The binder covers a stretch of β-sheet on the ribonuclease P protein component of Calycomorphotria hydatis, where exposed hydrophobic side chains are bordered by arginines and lysines. All structures and binding effects described here are computed estimates, and none has been tested by experiment.

Target sequence: MRAGDQYLLIFGMPNGGEISRFGVSVSRKHGGAVKRNRLKRLLREAYRLEQHQVPVGWDFILIPKQDAGAKLADFRHSIKRCTNKLPRRLDANRSPAR

Starting minibinder, 86 residues: DKEELKEIFQILKDLVNDPDFEKVFSNKRRFRFIKRFLNNLDEEDEDFEEIIEAVIDLFEEEMFRFFREARRLGLSPDFFFDIFLQ

Modelled complex:
């Protein structure tokens, strides 16, 4: 399952457990190692701050969008918003949707 | 929708063309197939939405297979996935 906005593309899958987990993928298109490590730190901190607001029992993969200029607050909002879309989208795919 | 799928298509294309991304795939033949497909897919193809949805599903399966295996082994891939415990 996937969701995204201006700042993030998030893939998610139920993990069968009670604890949500995440990974961060930052491609080399974002720039050199310093820039990529800064993005990774921002995403890790944003997830840590939002971790109690994300769906439980999911594995997430966070992919920042190129050149969006995201700050900590932007990533926090994107994580909360996008992760909470995933259970609804999963239910729509399992429902007899047509 | 179409705009979202086009944006995801470009993101996936960028990822598969990163030299280190193949290490995320446990099935190297599937990776090379997906990579070739993404590089040749035309956004204006009338079947674009159906094709990209199928490719996204394969991509997700491989990424999460790798994610779970790396976590099970306690490995942190140093090129693409920084995997964190909650």
């Amino acid at each position: 399952m996937r969701a995204g906005d201006q700042y993030l593309l998030i893939f998610g899958m139920p993990n069968g457990g009670e604890i949500s987990r995440f990974g961060v993928s930052v491609s080399r298109k974002h720039g050199g190692a310093v820039k990529r490590n800064r993005l990774k730190r921002l995403l890790r901190e944003a997830y840590r701050l939002e971790q109690h607001q994300v769906p439980v029992g999911w594995d997430f993969i966070l992919i920042p969008k190129q050149d969006a200029g995201a700050k900590l607050a932007d990533f926090r909002h994107s994580i909360k918003r996008c992760t909470n879309k995933l259970p609804r989208r999963l239910d729509a795919n399992r429902s007899p949707a047509r | 929708d179409k705009e979202e799928l086009k944006e995801i298509f470009q993101i996936l294309k960028d990822l598969v063309n990163d030299p280190d991304f193949e290490k995320v795939f446990s099935n190297k033949r599937r990776f090379r197939f997906i990579k070739r497909f993404l590089n040749n897919l035309d956004e204006e193809d009338e079947d674009f939405e159906e094709i990209i949805e199928a490719v996204i599903d394969l991509f997700e399966e491989e990424m999460f297979r790798f994610f779970r295996e790396a976590r099970r082994l306690g490995l942190s891939p140093d090129f693409f996935f920084d995997i964190f415990l909650q």

The binder initially meets this surface mainly through its first and fourth helices. Each candidate is built from and compared with the baseline, the best design so far. Residues belong to the binder unless marked as the target's.

D14, in helix 1, forms a salt bridge with target K29. Should I expect D14→E to boost binding?

No, expect essentially no change, so the baseline stays. Glutamate keeps both the bridge and the packing against target K29, which suggests that the flexible lysine accommodates either length of acid.

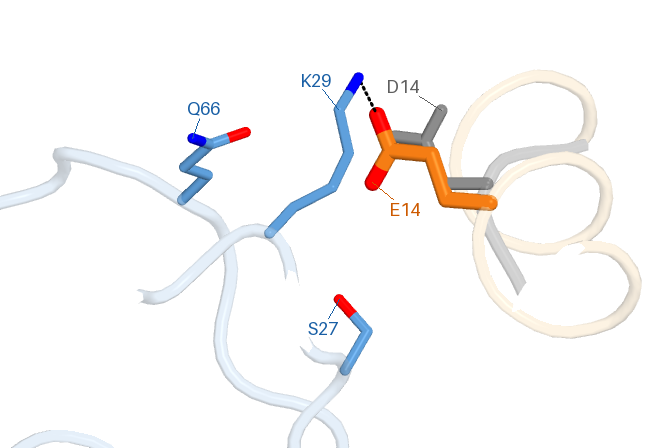
D14→E near target S27, K29 and Q66, with the old side chain gray, the new one orange and target residues blue. Only one of the repeated predictions is pictured each time, with dashes for its possible hydrogen bonds; the text counts only contacts that most of the models share.

D18, in the loop after helix 1, holds target R28 through packing, a salt bridge and a hydrogen bond to its backbone. Is D18→E positive, negative or null for affinity?

Negative, most likely, and D18 stays. The candidate cannot be placed reliably on the target. Since the charge is unchanged, aspartate's shorter reach may be what suits the backbone hydrogen bond.

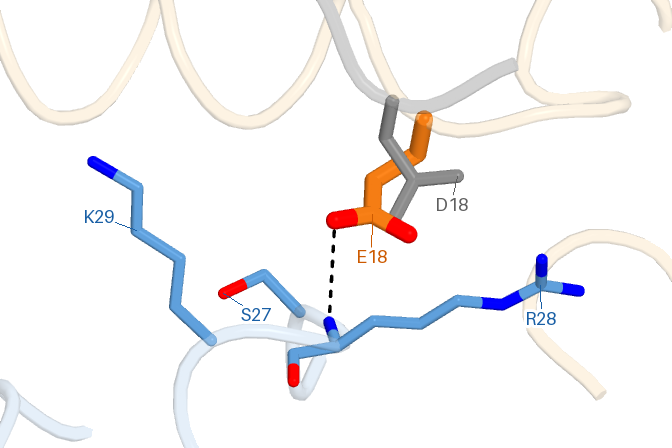
D18→E beside target S27, R28 and K29.

In helix 4, E60 touches target M1 and F11 and hydrogen-bonds to the former's backbone, while F64 covers target F11, G12, M13, D59 and I61. What do E60→A and F64→Y together do to affinity?

They leave predicted affinity about where it is, and neither is kept. A60 still touches target F11, and Y64 rests on target M13 and hydrogen-bonds to the backbone of target P14. I56 gains contact with target F11, while D18 loses its salt bridge. Gains and losses may cancel.

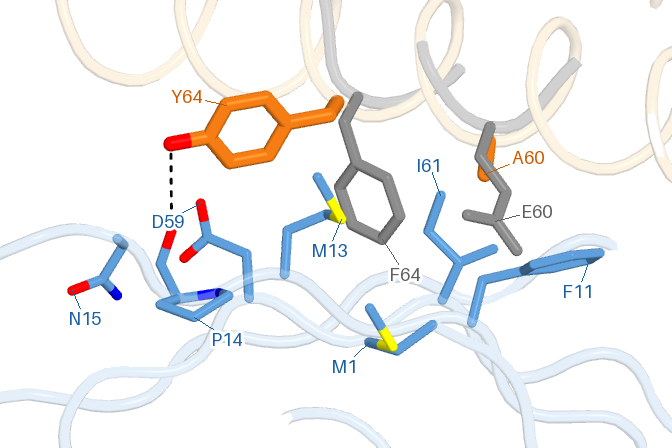
E60→A and F64→Y among target M1, F11, M13, P14 and I61.

E60 lies against target M1 and F11, whereas F80, in the C-terminal loop, has no stable partner on the target. If the baseline acquires E60→M and F80→S, which way would binding move?

Sharply upward, most likely, and this becomes the baseline. M60 keeps the packing without the hydrogen bond, S80 grazes target V24, S25 and V26, and F67 leaves target I61. Methionine plausibly suits the nonpolar patch, and serine may let the loop approach, but neither mutation can be credited alone.

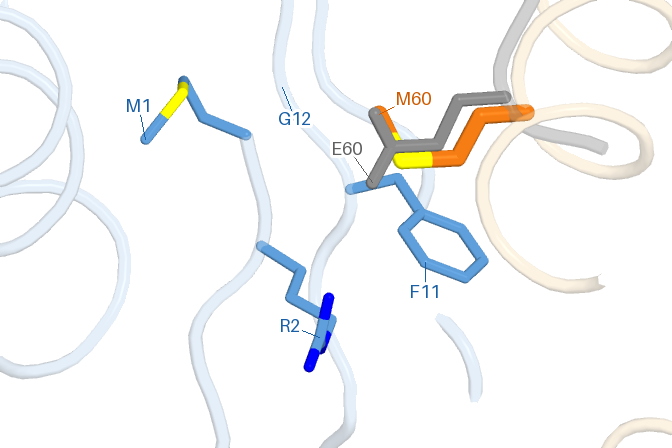
E60→M beside target M1, R2, F11 and G12.

P77 has no lasting contact with the target, and S80 only brushes target V24 to V26. Should I expect P77→M with S80→L to boost binding?

No, expect a steep decline, and both are dropped. Neither new side chain engages the target, the binder shifts, and M63 loses target F11. The loop may need proline's rigidity, a small residue at 80, or both.

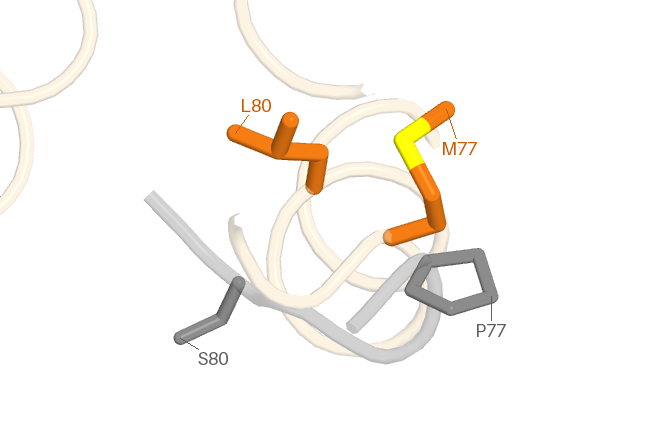
P77→M and S80→L, with the old binder laid onto the new pose.

L12, in helix 1, lightly touches target F11, and I56, in helix 4, rests against target R2. How would you rate L12→K with I56→M: positive, negative or null?

Strongly negative for predicted affinity, so the baseline stands. No dependable binding arrangement emerges. A charge beside the hydrophobic patch could be responsible, though the two mutations are not separated.

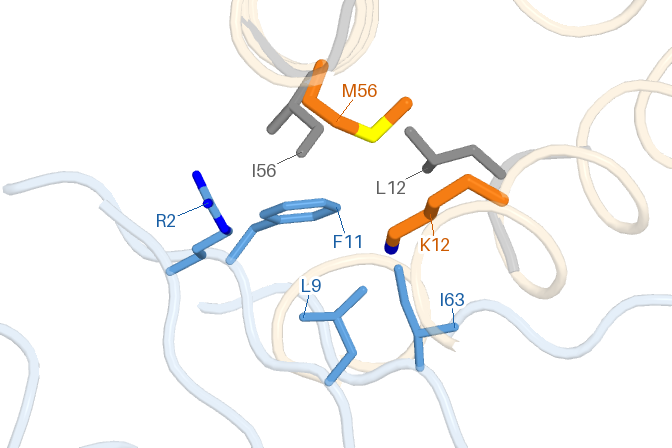
L12→K and I56→M on the earlier pose, near target R2, L9, F11 and I63.

E53, in helix 4, forms a salt bridge with target R2. It is a basic question, but what does E53→P do to affinity?

It leaves predicted affinity roughly alone and is not adopted. P53 has no persistent target contact, so the bridge appears dispensable, and this spot seems to tolerate a residue that often disrupts helices.

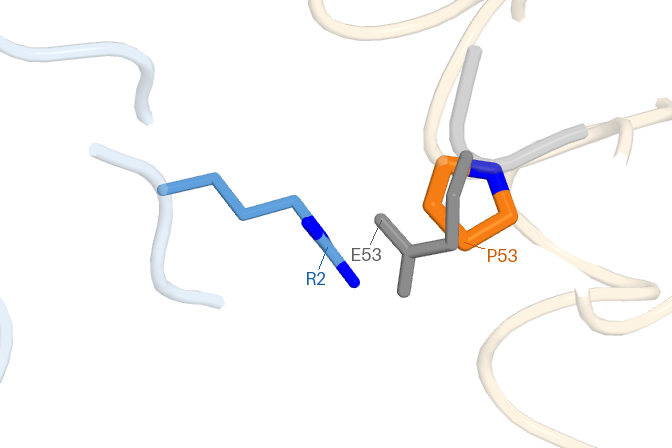
E53→P beside target R2.

Suppose the same bridge to target R2 is altered by E53→W. Which direction would binding move?

Far downward, most likely, and E53 remains. Tryptophan lies against target R2, F67 regains target I61 and R71 pairs with target D59, but M63 loses target F11. Because proline removes the bridge harmlessly, the likelier problem is a bulky ring disturbing how helix 4 sits.

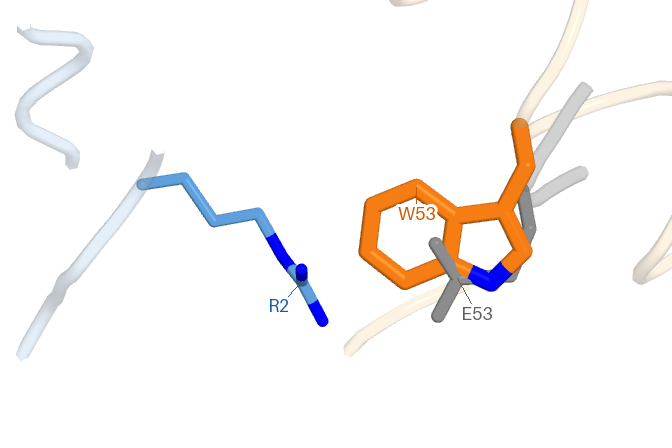
E53→W beside target R2.

D18 grips the side chain and backbone of target R28, and M60 touches target M1 and F11. Should I expect a boost from D18→Q with M60→S?

No, expect a large decline in binding, and neither is kept. The candidate has no trustworthy pose. One mutation removes a charge and the other removes nonpolar surface, so either could contribute.

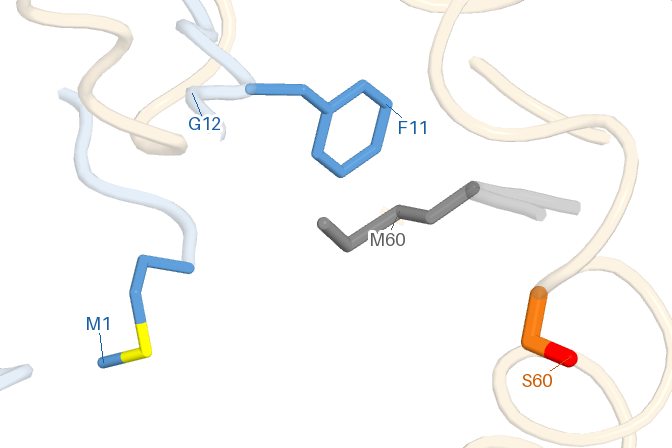
M60→S on the earlier pose, near target M1, F11 and G12.

F64 spans target F11, G12, M13, D59 and I61. Is F64→Y on its own positive, negative or null for affinity?

Strongly negative, most likely, so F64 stays. Tyrosine retains only target M13. Despite new contacts from F67, R71 and L75, M60 loses target M1 and M63 loses target F11. The hydroxyl probably displaces the ring. Its earlier neutral showing alongside A60 suggests that the cost depends on the surrounding sequence.

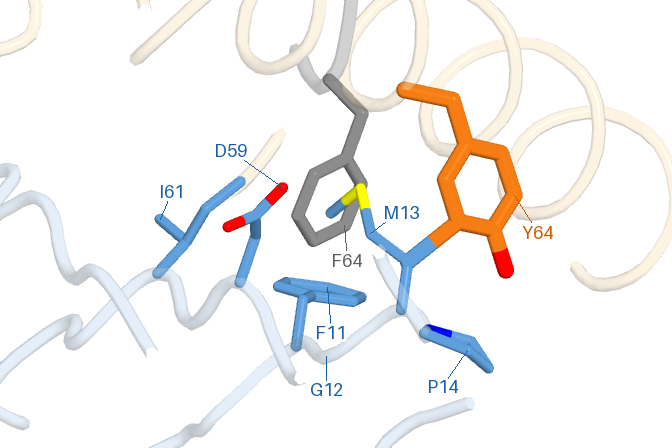
F64→Y among target F11, G12, M13, P14, D59 and I61.

At that same patch, what does F64→L do to affinity?

It reduces predicted affinity and is set aside. Leucine keeps target M13, D59 and I61 but misses target F11 and G12, while M63 and F67 pick up target I63 and I61, respectively. Hydrophobicity alone seems insufficient without the ring's breadth.

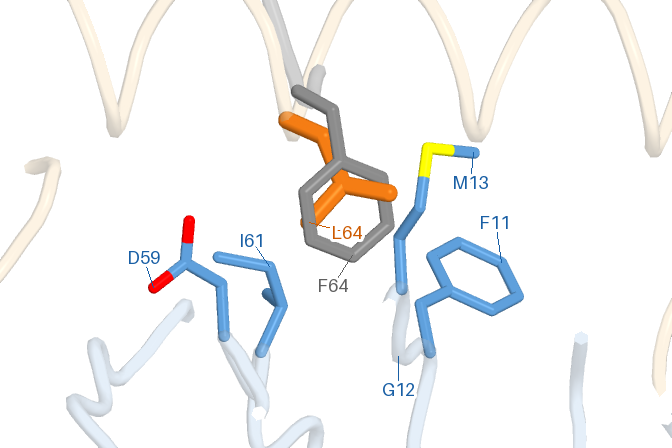
F64→L among target F11, G12, M13, D59 and I61.

D14 now simply rests against target K29, and loop residue D78 skims target F22. If the baseline acquires D14→L and D78→F, where would binding go?

Steeply downward, most likely, and both aspartates stay. L14 still touches target K29, but F78 finds no steady partner. I11 loses target K65 and M63 loses target F11. Removing two acids may weaken attraction to this basic surface.

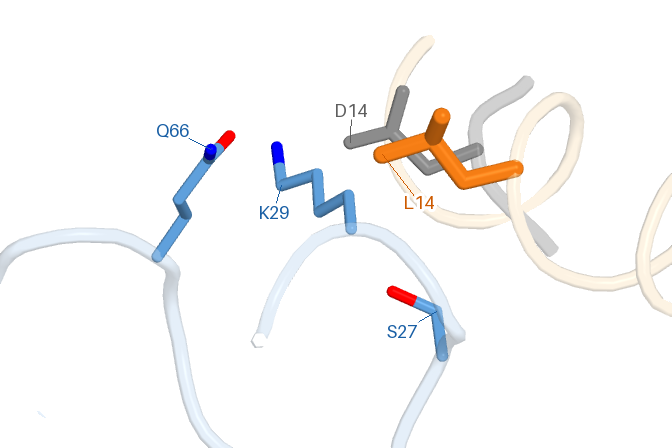
D14→L beside target S27, K29 and Q66.

F81, in the C-terminal loop, lies against target S25 and I61. Should I expect F81→E to boost binding?

Yes, a boost is likely, and the mutation joins the baseline. E81 makes only glancing contact, now with target N37 and K40. An acid near this basic helix may offer more than the ring's packing does.

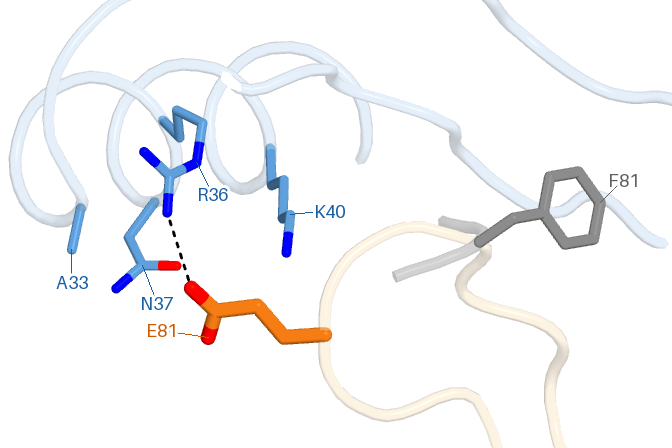
F81→E near target A33, R36, N37 and K40, with the old binder laid onto the new pose.

I11, in helix 1, touches target L9 and K65, while F64 covers the patch around target F11 and I61. Do I11→M and F64→Q together rate as positive, negative or null?

Strongly negative for predicted affinity, and both are discarded. M11 adds target I63, and M60 and F67 gain contacts, but Q64 keeps only target M13. Losing the phenyl ring is the likelier cause, given the other mutations at 64, although M11 may share the blame.

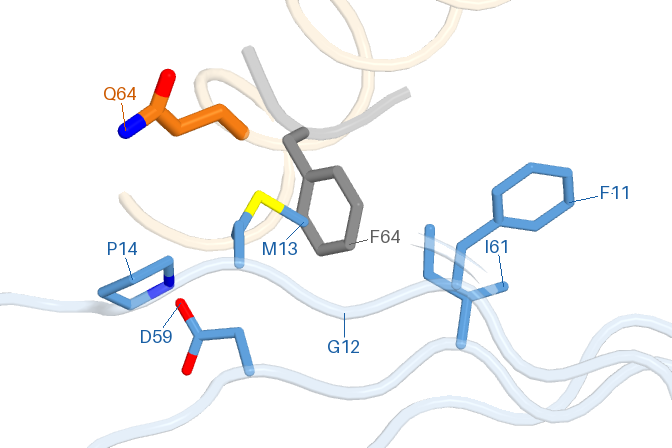
F64→Q among target F11, G12, M13, P14, D59 and I61.

The binder's F21, in helix 2, just reaches target S25. What does F21→A do to affinity?

It lowers predicted affinity, so phenylalanine stays. Alanine has no stable target contact, and I56 loses target R2. So faint an original contact hardly explains the decline; the ring may instead support the binder's own fold.

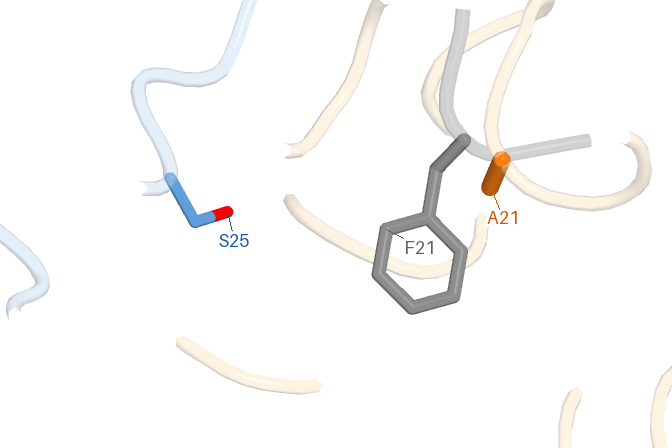
F21→A beside target S25.

L12 sits against target F11 in the current baseline. With L12→W, which way would binding move?

Downward, most likely, and L12 is retained. Tryptophan fails to engage the target, and the binder shifts. E4 takes over target K65 from E7, which turns to target S27, and I8 loses target R2. The ring may be too large for helix 1 to keep its seat.

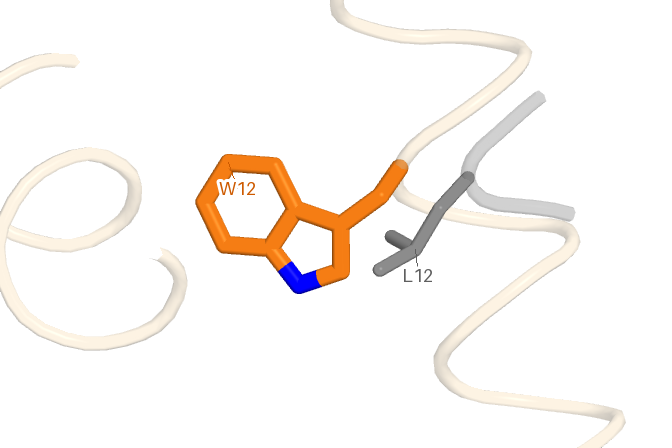
L12→W, with the old binder laid onto the new pose.

F84, near the C-terminus, makes no regular contact with the target. Should I expect F84→Y to boost binding?

Yes, a boost is likely, and this becomes the baseline. Y84 makes no regular contact either, so direct contacts do not explain the gain. An effect on the loop's shape is possible.

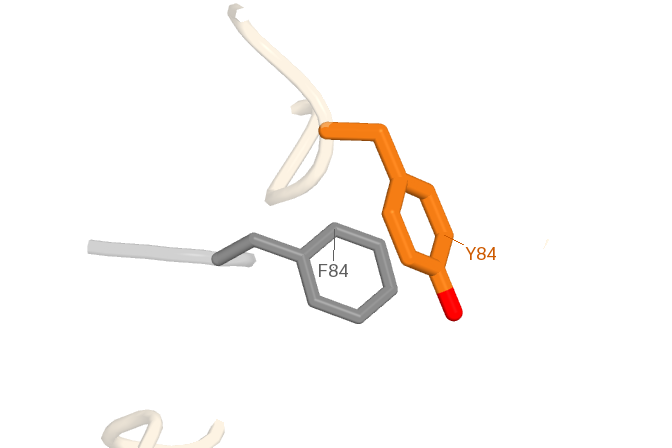
F84→Y, with the old binder laid onto the new pose.

S76, in the loop after helix 4, also lacks a steady target partner. Is S76→P positive, negative or null for affinity?

Negative, most likely, and serine stays. The backbone of P76 hydrogen-bonds to target R21, but the pose changes, P77 loses its backbone hydrogen bond with target V24, and D78 parts from target K40. Proline probably bends the loop away from these partners.

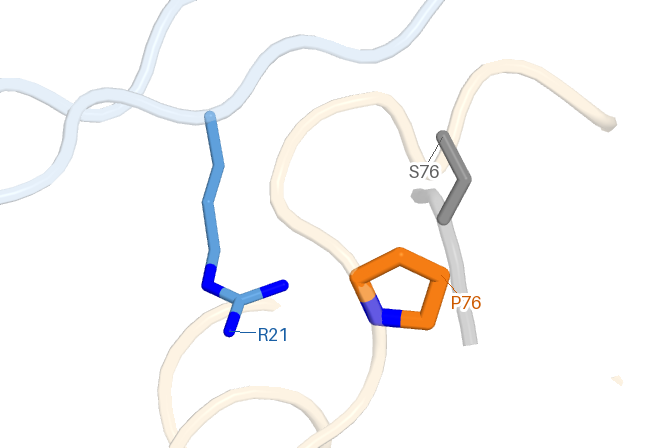
S76→P near target R21, with the old binder laid onto the new pose.

D78 now forms salt bridges with target K40 and R44. What does D78→G do to affinity?

It reduces predicted affinity and is not kept. Glycine loses both bridges, and the links from P77 to target V24, F67 to target R21 and E4 to target R2 also go, although R68 gains target M13 and D59. Lost charge and added flexibility may both loosen the loop.

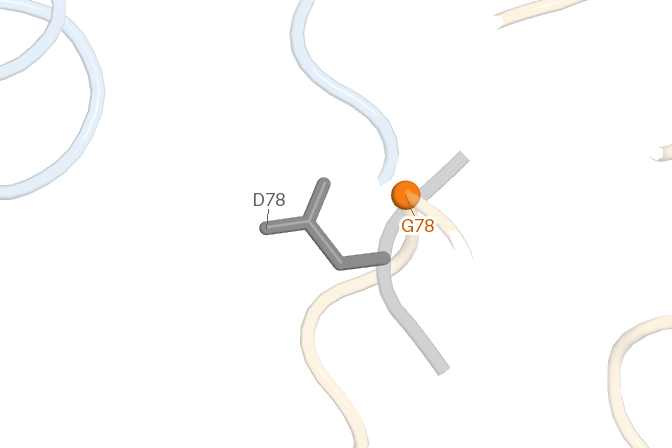
D78→G, with the old binder laid onto the new pose.

The best design overall carries E60→M, F80→S, F81→E and F84→Y. It has a confidently modelled interface and is predicted to bind far better than the start.

Final sequence: DKEELKEIFQILKDLVNDPDFEKVFSNKRRFRFIKRFLNNLDEEDEDFEEIIEAVIDLFMEEMFRFFREARRLGLSPDFSEDIYLQ

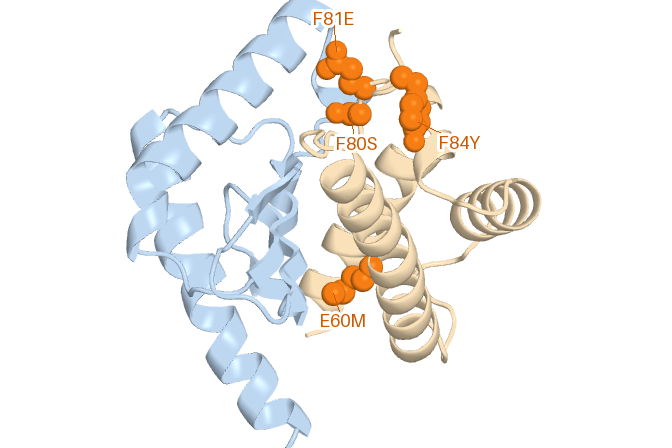
The final complex, with the target pale blue, the binder pale orange and side chains that differ from the start as orange spheres.

For this target, the predictions favor a hydrophobic center with acidic edges. At the center, they favor phenylalanine at 64, with M60, M63 and F67 alongside it on the sheet, and moderate aliphatic side chains at 8, 11 and 12. At the edges, they favor aspartate at 18 for target R28, and acids at 78 and 81 facing the helix that bears target K40 and R44. The preferred C-terminal loop has a small, polar S80 bonded to the backbone of target V26, backbone bonds from P77 and F79 to target V24, and tyrosine at 84.

The predictions argue against replacing F64 with a smaller or more polar residue, lengthening D18, putting tryptophan at 12 or 53, trimming F21, or reshaping the loop with proline at 76 or glycine at 78.